The antibody Fv studied here covers a patch of loops and short strands, rich in tyrosine and arginine, on an SH3 domain-containing protein from an unclassified Sarcina. All structures and affinity changes described are predictions, with no laboratory measurements behind them.

Target sequence: MSEFENNENIINDEELDEVAGGRGSSHHWKTVTCHVQRGYLALRSAPAYKRENELDQIYNGHQFKIRPDKRSGAYVWSKYHGIEGWTNSNYSR

Starting antibody: VH: QVQLQESGPGLVKPSETLSLTCTVSGGSIKGYEVSWIRQPPGKGLEWIGYIYGIGITNYNPSLKSRVTISVDTAKNQFSLNLNSVTAADTAVYYCARSWLTEGPDNGYIIKEMVWGQGTPVTVSS VL: DIVMTQSPLSLPVTPGEPASMSCRSSQSLLDSNGYTYLDWYLQKPGQSPQLLIYLASNRASGVSDRFSGSGSGTNFTLKISRVEAEDVGVYYCMQISPNSDTFGPGTKVDIK

Here is the predicted structure of the unmutated complex.
Amino acid sequence: MSEFENNENIINDEELDEVAGGRGSSHHWKTVTCHVQRGYLALRSAPAYKRENELDQIYNGHQFKIRPDKRSGAYVWSKYHGIEGWTNSNYSR
Amino acid sequence: QVQLQESGPGLVKPSETLSLTCTVSGGSIKGYEVSWIRQPPGKGLEWIGYIYGIGITNYNPSLKSRVTISVDTAKNQFSLNLNSVTAADTAVYYCARSWLTEGPDNGYIIKEMVWGQGTPVTVSS
Amino acid sequence: DIVMTQSPLSLPVTPGEPASMSCRSSQSLLDSNGYTYLDWYLQKPGQSPQLLIYLASNRASGVSDRFSGSGSGTNFTLKISRVEAEDVGVYYCMQISPNSDTFGPGTKVDIK
Repeated sequence: MSEFENNENIINDEELDEVAGGRGSSHHWKTVTCHVQRGYLALRSAPAYKRENELDQIYNGHQFKIRPDKRSGAYVWSKYHGIEGWTNSNYSR
Repeated sequence: QVQLQESGPGLVKPSETLSLTCTVSGGSIKGYEVSWIRQPPGKGLEWIGYIYGIGITNYNPSLKSRVTISVDTAKNQFSLNLNSVTAADTAVYYCARSWLTEGPDNGYIIKEMVWGQGTPVTVSS
Repeated sequence: DIVMTQSPLSLPVTPGEPASMSCRSSQSLLDSNGYTYLDWYLQKPGQSPQLLIYLASNRASGVSDRFSGSGSGTNFTLKISRVEAEDVGVYYCMQISPNSDTFGPGTKVDIK
């Protein structure tokens, strides 16, 4: 029995992104959806694949915000549940 | 130090439901995949299923119609229900916790796994 | 369903000598990024299983460098370069896929 589906927390930040709109290389958040085959996409305190830098877990199909203009390698600056950090951009679109 | 402990009845009658609980201490279930595995007497390991996040489950196809795995995050526990048991379900049942996240290049990796000590269950009238 | 097989099912060994065992999957375990989703576990007598090798060739933390894993696609090998008495037990390979895990039947390693 699946008791832990809750989509309301997933969507809370999208309104900010829509108001900001797209402006050059700065200042806006884009809404993306997490796509992982198994497990989760980590929100990280640094743009590196390390257990100790995980701030939060983003599950498949959940939405969050990114700054497309702020990147480090495969990592993009992201916001999820009010926390900012890095996510591997290969796992969102 | 993270420890997992299985609990539940060691004897279950045929056609009834086997219910087991795994209690995690010294660590969290959040951010981990949790699993049930069993081992019939004198035989190998058989994966039963896993649950991650707030309820995303996958079950062994041969058991899927009878299996439910659930999580109680408030108690730091997860459970197994196996319906309509027969003698073939006699086994030692293990719970396990695995760290599984996105890989560095679009993959997924199990780097850490902690097992419970196992609890024997006999299905007998 | 992915079927896993192991050979031999029983492997008598002599301390101080090398040992080798095989695992085969019915489907390739190699993903598009070059990762091979195969683990090896050891279950010593009376104990819970423990992870030895992950992603076909990486030793888990605390595992002796006497153990090595190799293989690609559907054929995998676990080697022990110099057997010790503490190495006895059953060795399982396991495939990890997005929707399931599957253990092989095990190779039982015993001292001759």

Numbering runs sequentially along each chain. Antibody residues are marked heavy or light, and all others belong to the target. Each variant is compared with the parent sequence, the best design so far, which changes only where stated.

## Heavy 50, 99, 100 and 101

Problem: What happens with serine in place of heavy Tyr50, glutamine in place of heavy Trp99, tyrosine in place of heavy Leu100 and phenylalanine in place of heavy Thr101?

Solution: The set is expected to reduce affinity. In the parent, heavy Tyr50 and heavy Leu100 lie against Arg38, while heavy Trp99 and heavy Thr101 hydrogen-bond to Tyr40. The variant cannot be placed reliably, so its contacts are unknown.

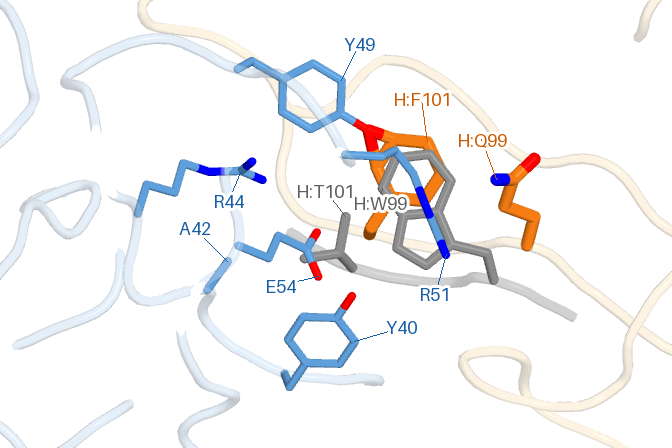
Phenylalanine in place of heavy Thr101 and glutamine in place of heavy Trp99 near Tyr40 and Arg51, with old side chains gray, new ones orange and target residues blue. The close-ups each come from a single predicted structure, whose polar contacts are dashed; the description keeps to bonds found in a majority of the models.

## Heavy 107

Problem: How does glutamine in place of heavy Gly107 fare?

Solution: It is expected to reduce affinity. This CDR-H3 glycine hydrogen-bonds to Tyr91 through its backbone. The variant's binding geometry is uncertain, but a side chain may crowd or reshape the loop.

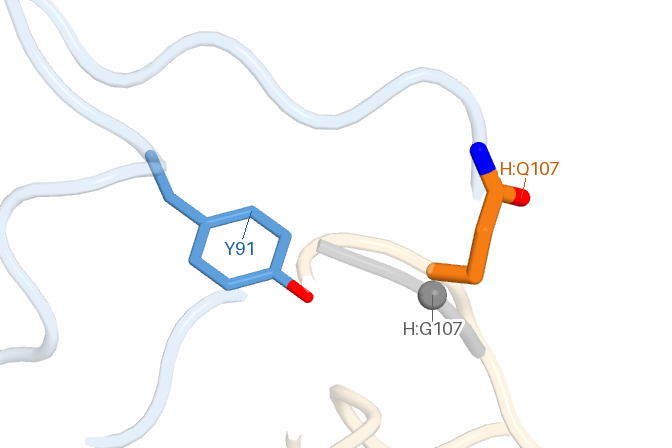
Glutamine in place of heavy Gly107, beside Tyr91.

## Heavy 101 and 102

Problem: What about isoleucine in place of heavy Thr101 and phenylalanine in place of heavy Glu102?

Solution: Together they are expected to reduce affinity. The threonine hydrogen-bonds to the Tyr40 backbone, and the glutamate bonds to the Ala42 backbone and forms a salt bridge with Arg44. No dependable complex emerges, plausibly because nonpolar side chains cannot make these bonds.

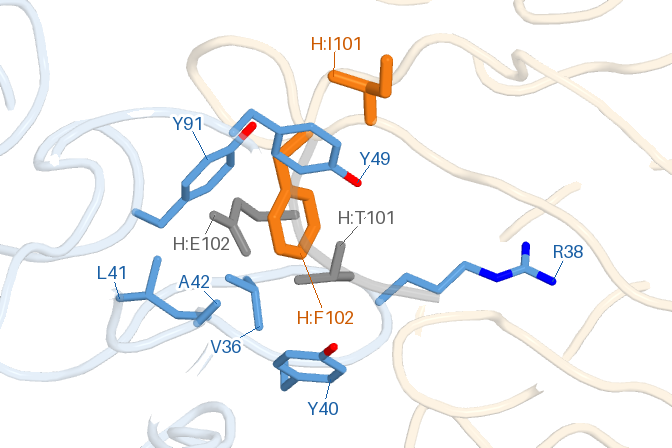
Phenylalanine in place of heavy Glu102 and isoleucine in place of heavy Thr101, near Tyr40 and Ala42.

## Heavy 100 and light 98

Problem: What follows from glutamine in place of heavy Leu100 and glycine in place of light Pro98?

Solution: Affinity is expected to stay about level. Glutamine only grazes Arg38, where leucine packed, and glycine drops a faint Gln37 contact. The antibody shifts, gaining a salt bridge from heavy Glu112 to Arg51 but losing hydrogen bonds to Asn88 and Tyr91, which may balance out.

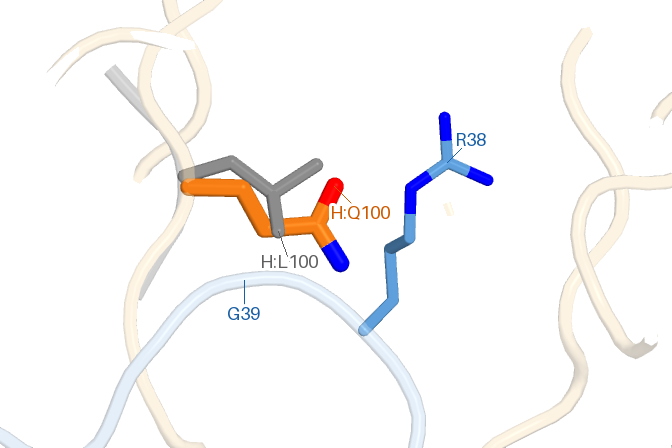
Glutamine in place of heavy Leu100, near Arg38 and Gly39.

## Heavy 50, 54, 106 and 107

Problem: What comes of lysine in place of heavy Tyr50, leucine in place of heavy Ile54, serine in place of heavy Asn106 and phenylalanine in place of heavy Gly107?

Solution: This variant is expected to reduce affinity. Its placement is unreliable, but lysine may repel Arg38, which the tyrosine touched. The CDR-H3 substitutions could also disturb contacts with Asn90 and Tyr91.

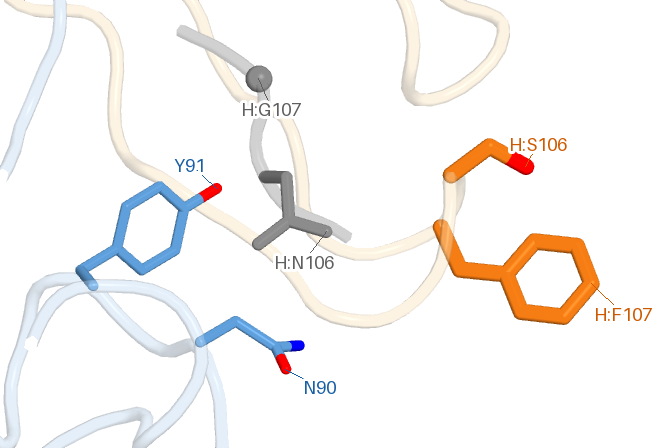
Phenylalanine in place of heavy Gly107 and serine in place of heavy Asn106, overlaid on the parent's pose near Asn90 and Tyr91.

## Light 96

Problem: What does valine in place of light Ile96 do?

Solution: It is expected to leave affinity essentially unchanged. Isoleucine brushes Arg38, whereas valine packs against it and makes a backbone hydrogen bond to Gln37. The contacts do not explain why this brings no gain.

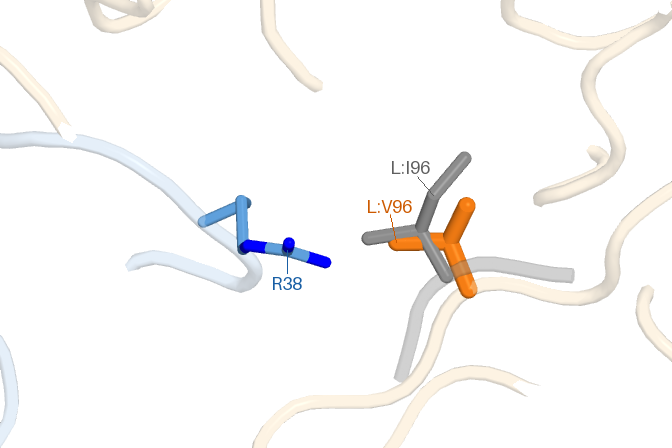
Valine in place of light Ile96 beside Arg38, with the parent overlaid on the new pose.

## Light 35 and 37

Problem: How do phenylalanine in place of light Tyr35 and tryptophan in place of light Tyr37 fare?

Solution: They are expected to enhance affinity, and both enter the parent sequence. Neither CDR-L1 tyrosine touches the target steadily, but phenylalanine meets Tyr91 and tryptophan covers Gln37 and Arg38, probably burying more surface. The antibody shifts, pairing heavy Glu112 with Arg51 and adding packing against Tyr49 and Tyr59, while CDR-H3 loses backbone bonds to Asn88 and Tyr91.

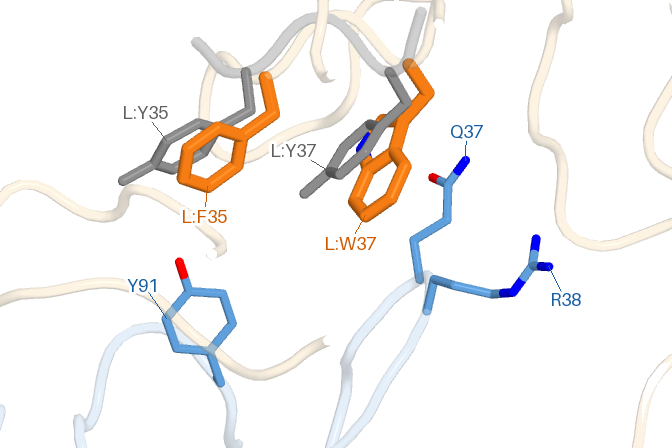
Tryptophan in place of light Tyr37 and phenylalanine in place of light Tyr35 near Gln37, Arg38 and Tyr91, with the parent overlaid on the new pose.

## Heavy 52 and 105, light 35 and 37

Problem: What happens with valine in place of heavy Tyr52, proline in place of heavy Asp105, isoleucine in place of light Phe35 and aspartate in place of light Trp37?

Solution: The combination is expected to reduce affinity. It removes rings that rest on Gly39, Tyr59, Tyr91, Gln37 and Arg38. Lost aromatic packing is a plausible cause, though no trustworthy arrangement is predicted.

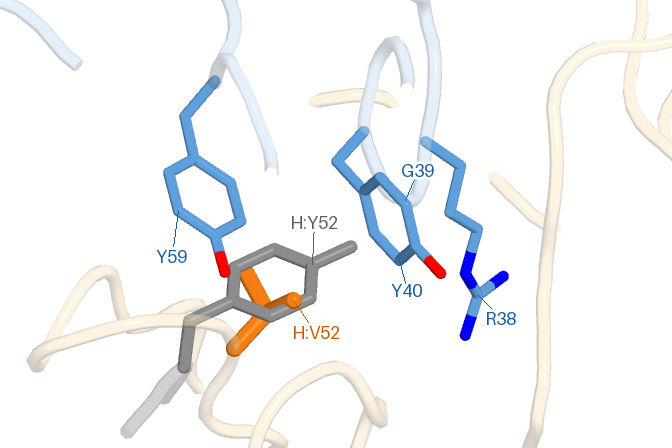
Valine in place of heavy Tyr52, near Gly39 and Tyr59.

## Heavy 33 and 54

Problem: What about lysine in place of heavy Glu33 and tryptophan in place of heavy Ile54?

Solution: This pair is expected to reduce affinity sharply. The glutamate forms a salt bridge with Arg38, and the isoleucine leans on Tyr59. The new contacts are unresolved, but charge reversal likely repels Arg38, and tryptophan may be too bulky.

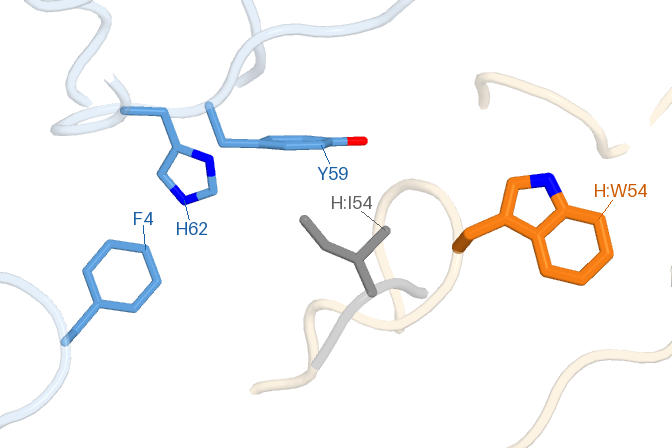
Tryptophan in place of heavy Ile54, near Phe4, Tyr59 and His62.

## Heavy 33 and 52

Problem: What results from aspartate in place of heavy Glu33 and methionine in place of heavy Tyr52?

Solution: These substitutions are expected to reduce affinity. With the complex poorly defined, reasons are tentative. Aspartate keeps the charge but may fall short of Arg38, and methionine lacks the ring and hydroxyl with which tyrosine engages Tyr59 and Gly39.

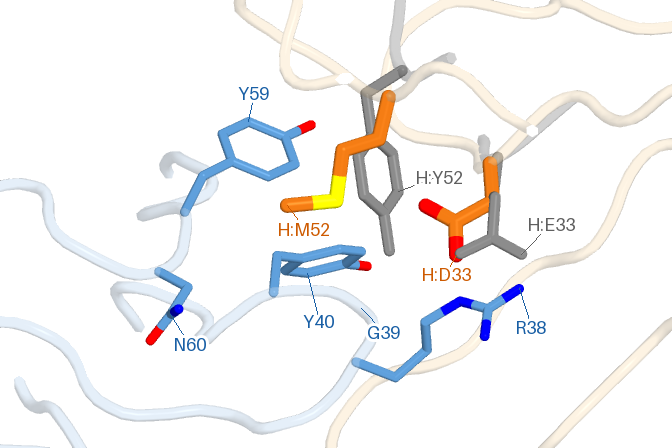
Methionine in place of heavy Tyr52 and aspartate in place of heavy Glu33, overlaid on the parent's pose near Arg38, Gly39 and Tyr59.

## Heavy 54 and light 31

Problem: How do arginine in place of heavy Ile54 and glutamine in place of light Asp31 perform?

Solution: They are expected to reduce affinity. The isoleucine packs against Tyr59, while the aspartate merely skims Gln37. Losing a compact hydrophobic contact may matter, but the variant has no reliable placement to confirm it.

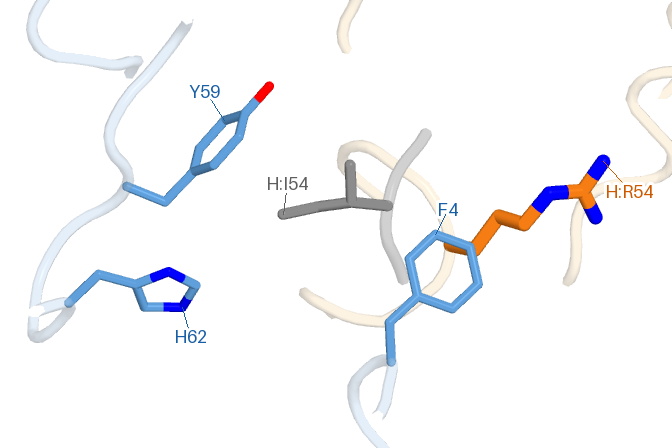
Arginine in place of heavy Ile54, overlaid on the parent's pose near Tyr59 and His62.

## Heavy 109

Problem: What does methionine in place of heavy Ile109 do?

Solution: It is expected to enhance affinity greatly, and it joins the parent sequence. Isoleucine scarcely reaches Tyr91, whereas methionine settles against Val36, probably because its unbranched chain reaches farther. The gain comes despite lost contacts elsewhere, including the backbone bond between heavy Glu102 and Tyr40.

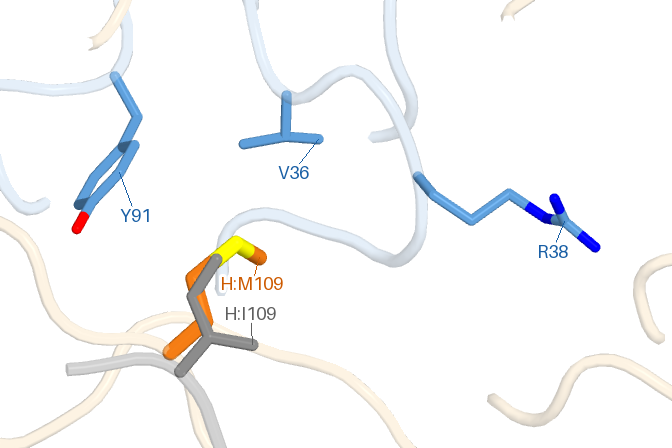
Methionine in place of heavy Ile109, near Val36, Arg38 and Tyr91.

## Heavy 105 and light 101

Problem: What follows from serine in place of heavy Asp105 and asparagine in place of light Asp101?

Solution: The two are expected to reduce affinity. Serine adds only a glancing Tyr91 contact, while asparagine turns a salt bridge with Arg38 into a hydrogen bond. New CDR-L3 backbone bonds to Arg38 apparently do not make up for the missing charge.

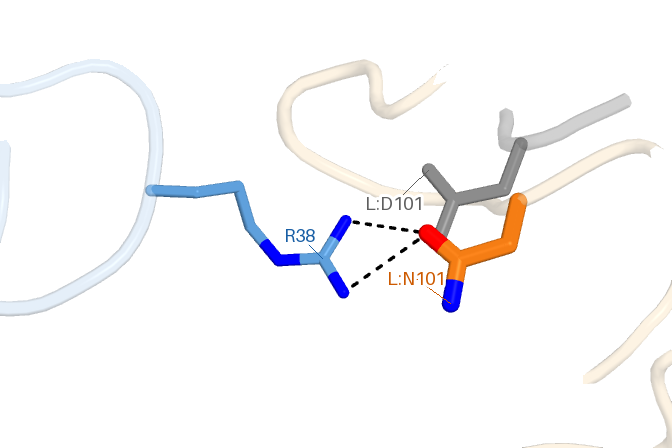
Asparagine in place of light Asp101, beside Arg38.

## Light 96 revisited

Problem: How does tyrosine in place of light Ile96 fare?

Solution: This single substitution is expected to reduce affinity steeply. Packing against Arg38 persists, but the backbone hydrogen bond to Gln37 disappears. Since valine was tolerated earlier, the larger ring may be displacing CDR-L3.

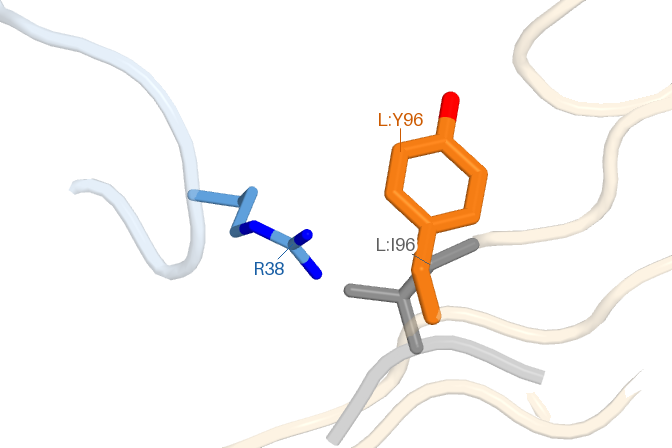
Tyrosine in place of light Ile96, beside Arg38.

## Heavy 99, 102 and 106, light 97

Problem: What comes of arginine in place of heavy Trp99, aspartate in place of heavy Glu102, proline in place of heavy Asn106 and glycine in place of light Ser97?

Solution: The set is expected to enhance affinity, and all four pass into the parent sequence. Arginine retains the Tyr40 contacts and adds a Tyr49 hydrogen bond and a Glu54 salt bridge, despite like charges nearby at Arg44 and Arg51. Aspartate preserves the Arg44 salt bridge. Where asparagine bonded to Asn90, proline touches Ala74 and bonds through its backbone to Asn88 and Asn90. Glycine trades a faint Gln37 contact for a backbone bond to Arg38. No one substitution can be credited.

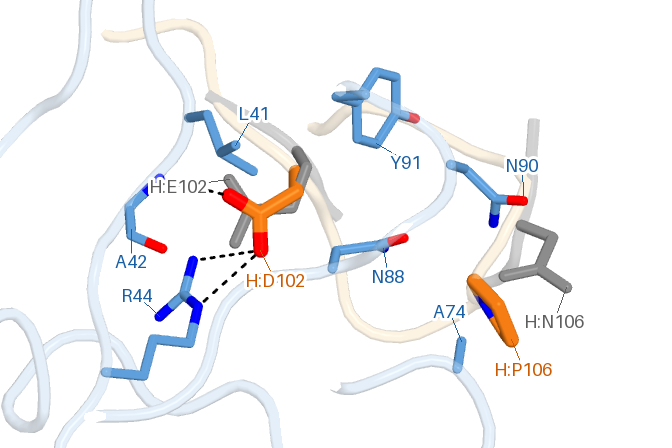
Aspartate in place of heavy Glu102 and proline in place of heavy Asn106, near Arg44, Ala74, Asn88 and Asn90.

## Heavy 100, 102 and 110, light 96

Problem: What happens with phenylalanine in place of heavy Leu100, leucine in place of heavy Asp102, arginine in place of heavy Ile110 and valine in place of light Ile96?

Solution: This variant is expected to reduce affinity greatly. Phenylalanine loses the backbone pairing with Tyr40, leucine gives up the bonds to Ala42 and Arg44, and arginine no longer touches Tyr49. Valine keeps the existing contacts, so the heavy substitutions are the likelier cause.

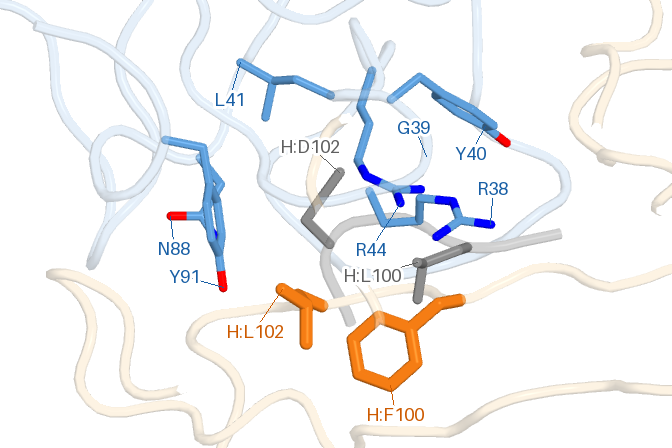
Leucine in place of heavy Asp102 and phenylalanine in place of heavy Leu100, near Arg38, Tyr40 and Arg44.

## Heavy 100 and light 37

Problem: What about arginine in place of heavy Leu100 and aspartate in place of light Trp37?

Solution: Together they are expected to reduce affinity sharply. Both old side chains pack against Arg38, while their charged replacements hardly meet the target. CDR-L1 gains other Gln37 contacts, but heavy Pro106 loses Ala74, Asn88 and Asn90. Nonpolar packing around Arg38 may help hold the wider interface together.

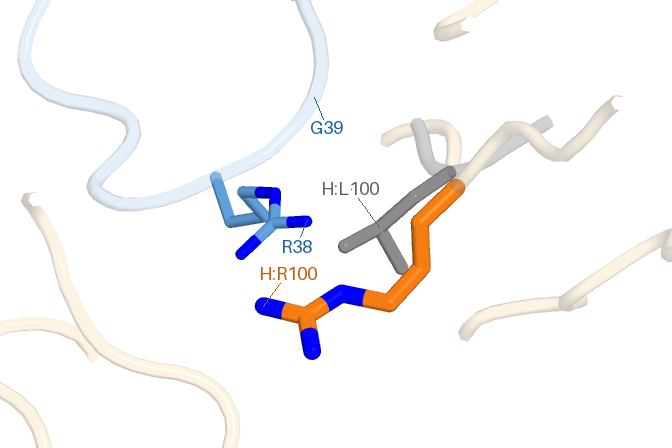
Arginine in place of heavy Leu100, near Arg38 and Gly39.

## Heavy 33 and 109, light 31 and 98

Problem: What results from isoleucine in place of heavy Glu33, serine in place of heavy Met109, tyrosine in place of light Asp31 and asparagine in place of light Pro98?

Solution: The combination is expected to reduce affinity by a large margin. It removes an acid paired with Arg38 and the methionine lying against Val36 and Tyr91, and alters two neighbours of Gln37. Any of these could contribute, as the variant's binding mode is uncertain.

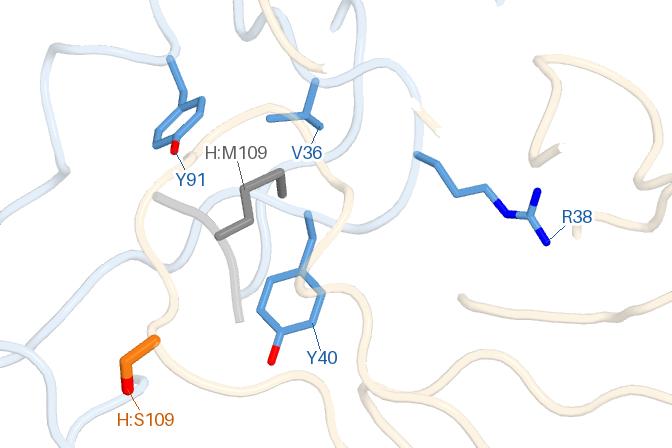
Serine in place of heavy Met109, overlaid on the parent's pose near Val36 and Tyr91.

## What the predictions favor

The best design combines light Phe35, light Trp37 and light Gly97 with heavy Arg99, heavy Asp102, heavy Pro106 and heavy Met109. Together these are expected to enhance affinity greatly over the start.

Final antibody: VH: QVQLQESGPGLVKPSETLSLTCTVSGGSIKGYEVSWIRQPPGKGLEWIGYIYGIGITNYNPSLKSRVTISVDTAKNQFSLNLNSVTAADTAVYYCARSRLTDGPDPGYMIKEMVWGQGTPVTVSS VL: DIVMTQSPLSLPVTPGEPASMSCRSSQSLLDSNGFTWLDWYLQKPGQSPQLLIYLASNRASGVSDRFSGSGSGTNFTLKISRVEAEDVGVYYCMQIGPNSDTFGPGTKVDIK

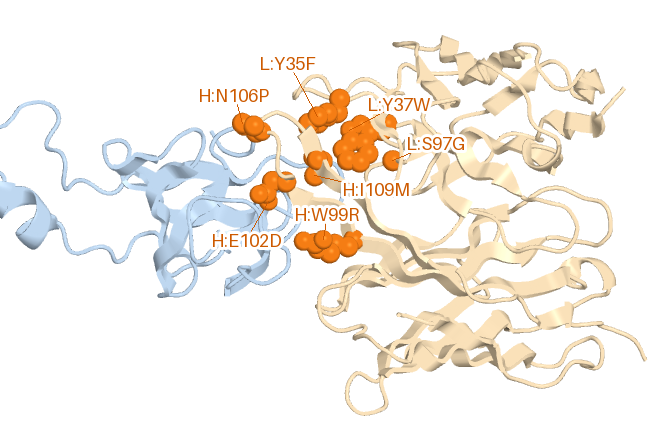
The final complex, with the target pale blue, the antibody pale orange and the side chains that differ from the start as orange spheres.

The predictions favor surrounding Arg38 with both acids and packing groups. Heavy Glu33 and light Asp101 supply the charge, while heavy Tyr50, heavy Leu100, light Trp37 and a modest branched side chain at light 96 supply the packing.

In CDR-H3, they favor an acid at heavy 102 for Arg44, hydrogen bonds to the Tyr40 backbone, and methionine at heavy 109 for Val36, the one gain traced to a single substitution. Heavy Arg99 facing Glu54 and heavy Pro106 beside Ala74 are supported as part of a group. Aromatic rings at heavy 52 and light 35 suit Tyr59 and Tyr91.

The clearest things to avoid are tyrosine at light 96 and glutamine in place of heavy Gly107. Combined variants also argue against removing the acids that face Arg38 and Arg44, or putting charged side chains at the packing positions around Arg38.